Scientist: An arginine on a helix of our target, the Acinetobacter malonate decarboxylase acyl carrier protein, meets three acidic side chains of the starting nanobody.

The target sequence is: MEILKFEFAAGSRPTKKALVGCVGSGDLEILMQPSQTEKMSIHVVTSVDGSSKRWENLFERMFSEQELPAVHIDIHDFGATPGVVRLRLEQAFEEVNGG

The starting binder is: EVKLVESGGGLVQPGGSLRLSCAASGFTVSNGDMGWYRQTPGKQRDLVADIEIDGGIRYGDSVKGRFTISRDNTKNTVYLQMNSLKPEDTAVYYCAAHIPALSYLMYWGQGTQVTVSS

Folding the sequences together gives this model.
Amino acid sequence: MEILKFEFAAGSRPTKKALVGCVGSGDLEILMQPSQTEKMSIHVVTSVDGSSKRWENLFERMFSEQELPAVHIDIHDFGATPGVVRLRLEQAFEEVNGG
Amino acid sequence: EVKLVESGGGLVQPGGSLRLSCAASGFTVSNGDMGWYRQTPGKQRDLVADIEIDGGIRYGDSVKGRFTISRDNTKNTVYLQMNSLKPEDTAVYYCAAHIPALSYLMYWGQGTQVTVSS
Repeated sequence: MEILKFEFAAGSRPTKKALVGCVGSGDLEILMQPSQTEKMSIHVVTSVDGSSKRWENLFERMFSEQELPAVHIDIHDFGATPGVVRLRLEQAFEEVNGG
Repeated sequence: EVKLVESGGGLVQPGGSLRLSCAASGFTVSNGDMGWYRQTPGKQRDLVADIEIDGGIRYGDSVKGRFTISRDNTKNTVYLQMNSLKPEDTAVYYCAAHIPALSYLMYWGQGTQVTVSS
């Protein structure tokens, strides 16, 4: 089990929070909530040791040089692949943006 | 403007095959993390297959060994070859892309219906 942290500059703050995903092999849970700072912060608890570079590459590809919402993102990962992570993040973004 | 247009869905008997196509415009498919997702009524979308910018391919557990994702850069198109179809594969199939140069969000097609029944 590893704990990873990432941070990106952000702008607009949504007003809703989201809890998405599920406990199960190959999936993850995401809690996304409005941040009180002008940052997107990401806290990952993963069951997959040695995966820190994979998470770093994923988030850098998704979030670098983007206009981001100011949210805290808590992820509990159970071995999700990048496509699943992107899907669950998209779902959470839709919910916090009112959707 | 980014567009993703799915085609190739339809009605097929169990054990049959279909090939889905996703024609992309507004970006080059080799610059996106491309994927196929599906949704059955009353359920959330699930991953079927994805192909990353660097060529990495992953499948959902229930389709592994039966489905194949591929990318044709000359036609700017992504495919999903679906073999040995089961009634449980019945769903709306969506093409989706994450394009790092453009957005942190995904772009979605309108979906194409696949129905597997006797």

Colleague: That is target R86, numbering each chain sequentially rather than by an antibody scheme, and its partners are binder D33, E52 and D50. Every structure and binding change we discuss is computed, not measured. Each variant is compared with the baseline, the best design so far.

Scientist: Take L102→I with Y104→P, in the binder's CDR3 loop. L102 grazes target Q66, while Y104 rests against target F63, Q66, L68, P69 and F93. True or false: variant and baseline bind about equally?

Colleague: False; predicted binding is far worse, and no reliable pose emerges. Proline removes the aromatic ring and constrains the backbone, a likely cause, though the two changes aren't separated.

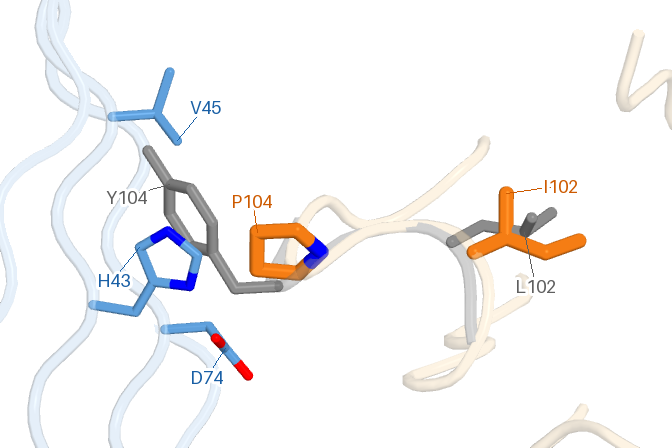
Y104→P and L102→I near target H43, V45 and D74, with the old binder overlaid on the new pose, old side chains gray, new ones orange and target residues blue. The close-ups each come from a single predicted structure, whose polar contacts are dashed; the discussion ignores those that don't recur across predictions.

Scientist: Binder S103 brushes target Q66, and binder L105 leans on target F93. Would S103→H with L105→V disrupt binding?

Colleague: Yes, severely, in the prediction. The binder has no dependable placement, so contacts can't tell us whether the bulkier histidine or the shorter, branched valine is responsible.

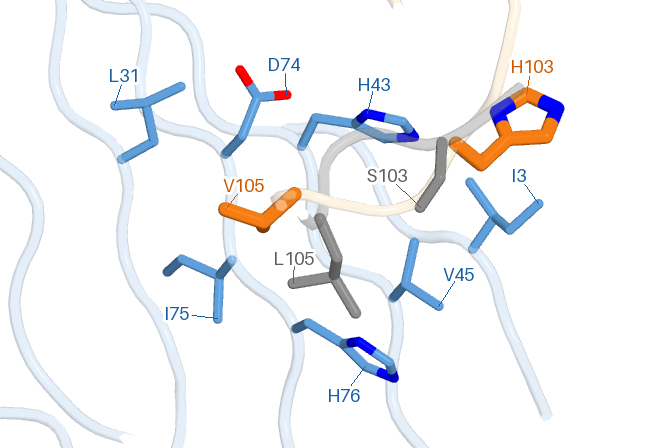
L105→V and S103→H in overlay, with target residues including H43, V45 and D74.

Scientist: Binder D33, in CDR1, forms salt bridges with target R61 and R86. D33→T, plus S103→G beside target Q66: good idea or bad for binding?

Colleague: Bad; expected binding drops sharply, and the pose is uncertain. Threonine can't balance the arginines' charge, and glycine may loosen CDR3. Either could contribute.

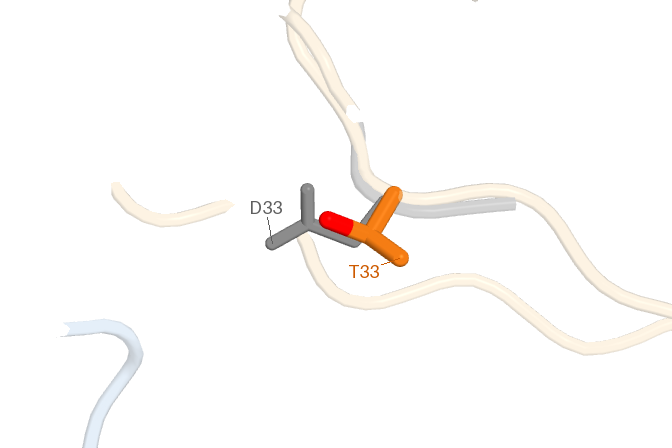
D33→T in overlay, with no target residue drawn.

Scientist: In CDR3, H98 lies against target R61, M62 and R86, and A101 just reaches target Q66. Is H98→D with A101→E an improvement or a regression?

Colleague: A large predicted regression, without a trustworthy pose. An acid near arginines sounds attractive, but aspartate gives up the ring's packing, and glutamate may be repelled by the target loop carrying E65 and E67. Neither effect is isolated.

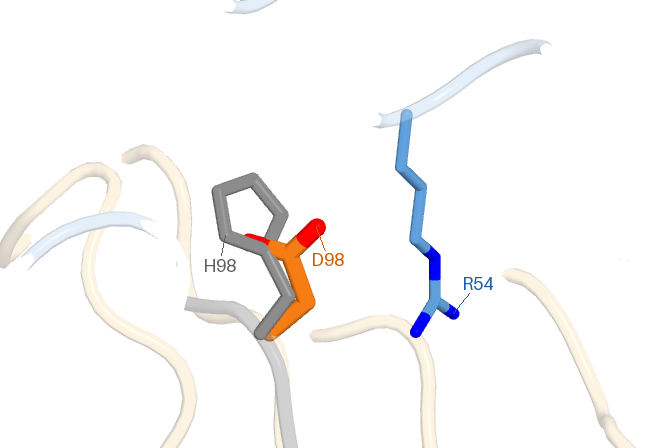
H98→D in overlay, with target R54.

Scientist: Binder M106 fits against target R86 and E90, with a backbone hydrogen bond to E90. I claim the M106→F variant binds about as well as the baseline. True?

Colleague: False; it is computed to bind far worse, with no convincing pose. Both residues are hydrophobic, so shape probably matters: flexible methionine may fit where a rigid ring cannot.

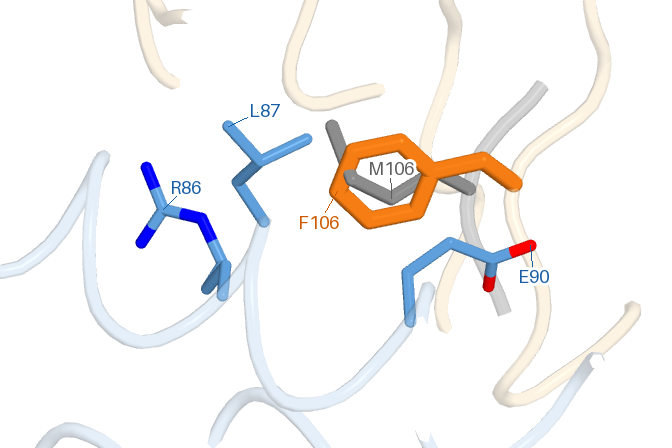
M106→F with target R86, L87 and E90.

Scientist: Back to binder A101, with its slight touch on target Q66. Would A101→K disrupt binding?

Colleague: No, it greatly enhances predicted binding, and this variant becomes the baseline. The lysine lies along target E65 and forms a salt bridge with it, which likely explains the gain, since alanine offers neither the reach nor the charge. Elsewhere, binder E52 picks up target P82, binder H98 leaves target R61, and a backbone hydrogen bond to target Q66 passes from binder P100 to S103.

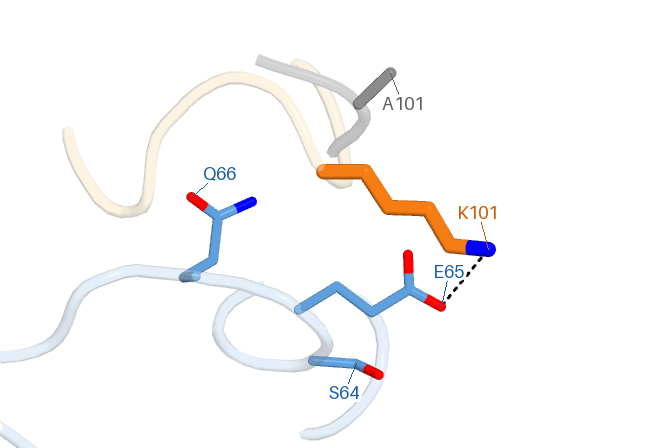
A101→K with target S64, E65 and Q66.

Scientist: Binder H98 now sits against target M62 and R86. Is H98→Y a good idea or a bad one?

Colleague: Bad; modelled binding falls steeply. Tyrosine keeps that packing and adds hydrogen bonds to the backbone of target R61 and M62, but binder Y37 loses its bond to the backbone of target G83. Perhaps the larger ring shifts the binder. New local bonds don't guarantee a better interface.

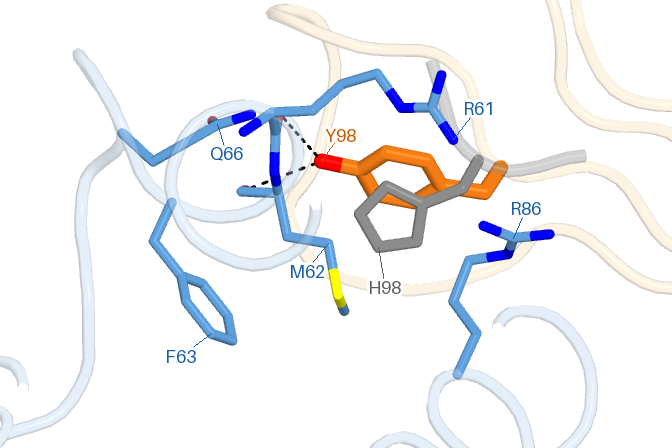
H98→Y with target R61, M62, F63, Q66 and R86.

Scientist: In CDR2, G56 has no lasting target contact, and R58 rests on target T81. Is G56→E with R58→S an improvement or a regression?

Colleague: An improvement in predicted binding, so both join K101 in the baseline. S58 still meets T81, and E56 has no steady partner. Binder L105 gains target E90, while hydrogen bonds from binder Q44 to target Q91 and binder D50 to target G83 disappear. These contacts don't explain the gain. A more negative CDR2 may suit the target's arginines, but neither change earns the credit alone.

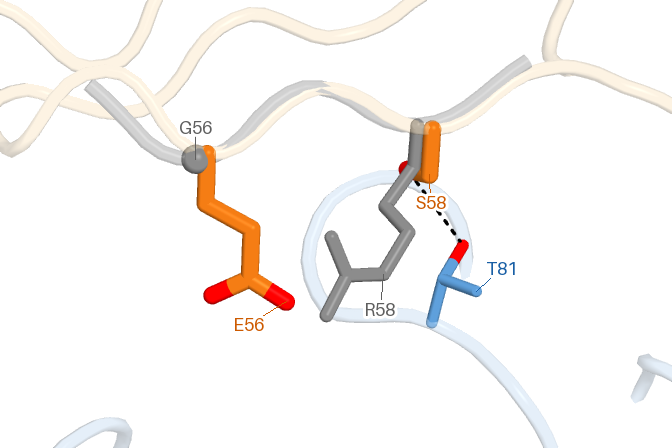
R58→S and G56→E with target T81.

Scientist: Binder Y104 nestles among target F63, L68, P69 and F93, its backbone bonded to target Q66. True or false: Y104→K leaves binding about equal?

Colleague: False; the prediction is far worse. Lysine finds no stable contact, suggesting that this hydrophobic patch suits a ring much better than a charged chain. The interface also rearranges: binder L105 reaches target M62 and L89, but binder R45, P100 and K101 lose their packing on target L87, R61 and E65, respectively.

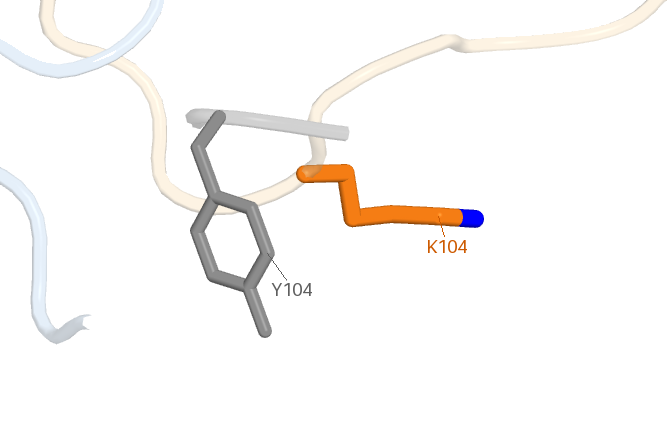
Y104→K in overlay, with no target residue drawn.

Scientist: Binder S58 touches target T81, and binder L105 lies on target E90 and F93. Would S58→M with L105→A disrupt binding?

Colleague: No, computed binding looks undisturbed, and the baseline stays. Methionine covers target T81 and P82, alanine scarcely reaches E90, and binder Q44 regains its bond to target Q91. Both positions may be tolerant, or a gain may offset a loss.

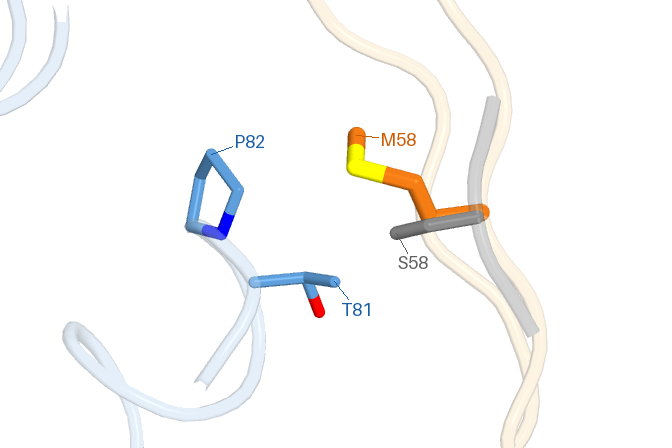
S58→M with target T81 and P82.

Scientist: What about Y104→F with M106→R? Binder Y104 occupies the patch around target F63 and F93, and binder M106 contacts target R86 and E90. Good idea or bad?

Colleague: Bad; predicted affinity drops a long way, and the pose is unreliable. Arginine would put positive charge beside target R86, a plausible problem. Phenylalanine removes only a hydroxyl, but this pair can't show whether that is harmless.

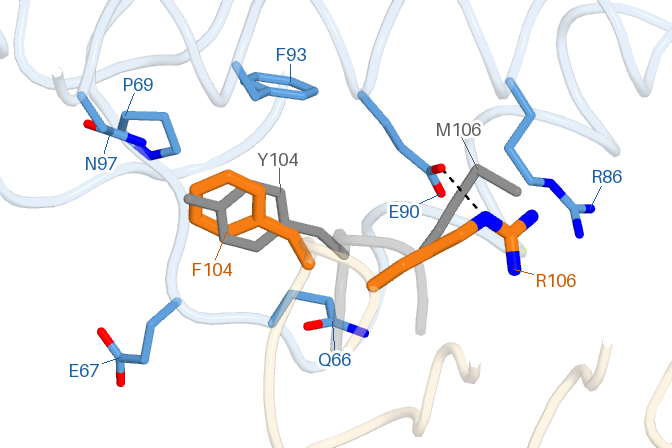
Y104→F and M106→R with target residues including P69, R86, E90 and F93.

Scientist: Is S58→T, at the binder's contact with target T81, an improvement or a regression?

Colleague: Neither; it is predicted to perform on par, so serine stays. Threonine keeps the T81 contact, and binder W108 adds packing against target E90. The extra methyl group seems to fit without offering much.

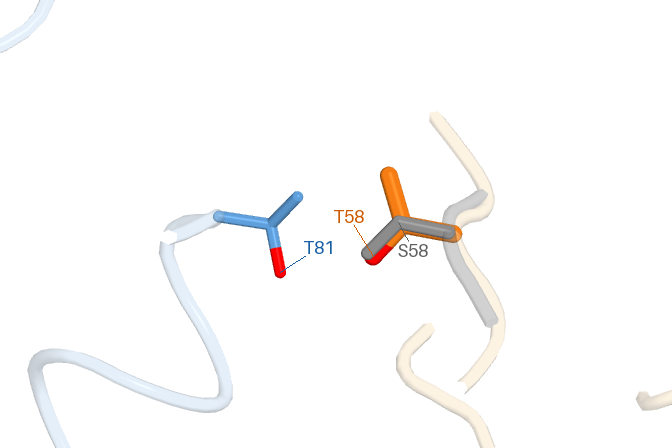
S58→T with target T81.

Scientist: Binder L102 only skims target Q66. Suppose I say the L102→R variant and the baseline bind about equally?

Colleague: True, as modelled, and the change isn't kept. Arginine also just skims Q66, while binder R45 loses its packing on target L87. This side chain probably lies too far toward the rim for its charge to count.

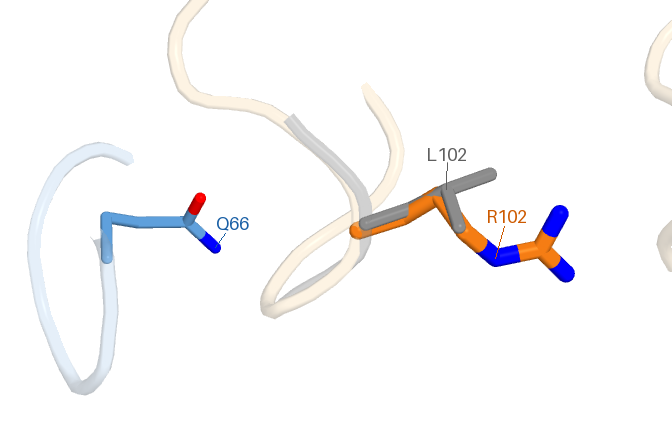
L102→R with target Q66.

Scientist: Would L102→F, at that same glancing contact with target Q66, disrupt binding?

Colleague: No, expected binding is about the same, and leucine stays. The ring hardly meets Q66 either. Such tolerance suggests that proline was the main trouble when L102→I came with Y104→P.

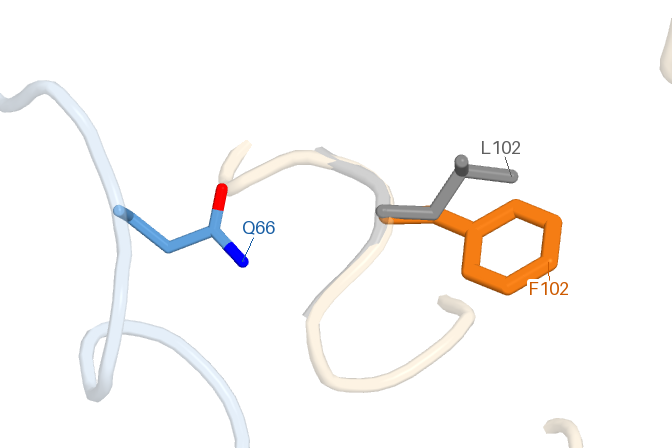
L102→F with target Q66.

Scientist: And L105→K, where the binder's leucine rests on target E90 and F93: good idea or bad?

Colleague: Neither, really; predicted binding holds steady, and the baseline is unchanged. Lysine only brushes target E90 and N97, forming no salt bridge, and binder Q44 gains a hydrogen bond to target R88. As with alanine, leucine's packing looks dispensable. The earlier loss with S103→H and L105→V may therefore reflect the histidine, or something particular to valine.

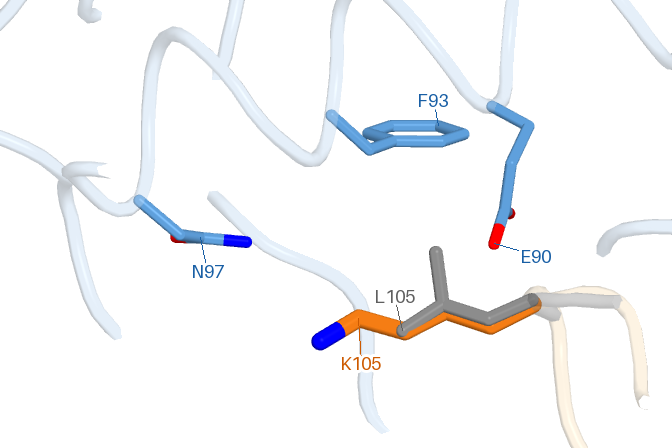
L105→K with target E90, F93 and N97.

Scientist: Binder D50 sits against target G83 and forms a salt bridge with target R86, while binder Y104 covers target F63, L68, P69 and F93. Is D50→S with Y104→N an improvement or a regression?

Colleague: A large regression in computed binding, with no credible pose. Serine removes a charge partner for R86, and asparagine offers the hydrophobic patch a small polar group. Both could hurt, in unknown proportions.

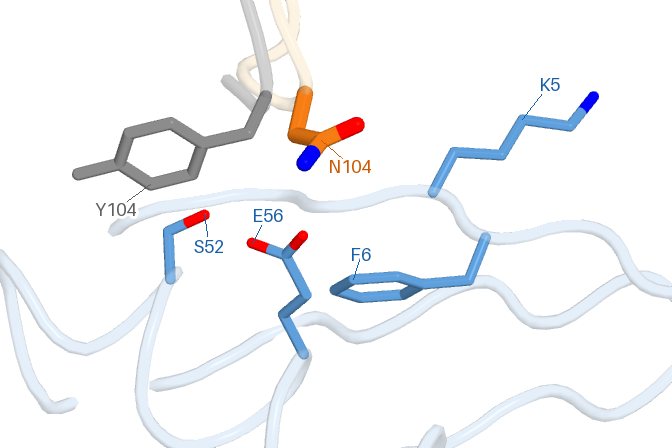
Y104→N in overlay, with target K5, F6, S52 and E56.

Scientist: Which design comes out best overall?

Colleague: The one carrying G56→E, R58→S and A101→K. It is predicted to bind far better than the start, with a confidently modelled interface.

Its sequence is: EVKLVESGGGLVQPGGSLRLSCAASGFTVSNGDMGWYRQTPGKQRDLVADIEIDGEISYGDSVKGRFTISRDNTKNTVYLQMNSLKPEDTAVYYCAAHIPKLSYLMYWGQGTQVTVSS

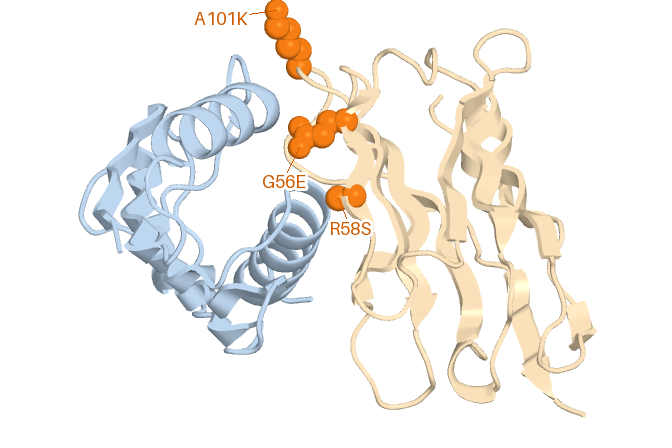
The whole final complex, with the target pale blue, the binder pale orange and the side chains that differ from the start as orange spheres.

Scientist: So what does this target want from a binder?

Colleague: The predictions favor matching charge locally. Acids at binder 33, 50 and 52 surround target R86, with 33 and 52 also serving R61, while a lysine at binder 101 meets target E65. They also favor tyrosine at binder 104 on the target's F63, L68, P69 and F93 patch, and histidine at 98 and flexible methionine at 106 beside target R86. The binder's framework residues Y37, R45, L47 and W108 cover the target helix around G83, V84 and L87, though no variant tests them.

Binder 102 accepts quite different side chains, and 105 accepts lysine and apparently alanine. In CDR2, glutamate at 56 with an uncharged residue at 58 is favored as a pair. The clearest things to avoid, each predicted to cost heavily by itself, are tyrosine at 98, lysine at 104 and phenylalanine at 106. Removing the acids at 33 or 50, or replacing S103, also looks risky, though that evidence comes only from paired changes.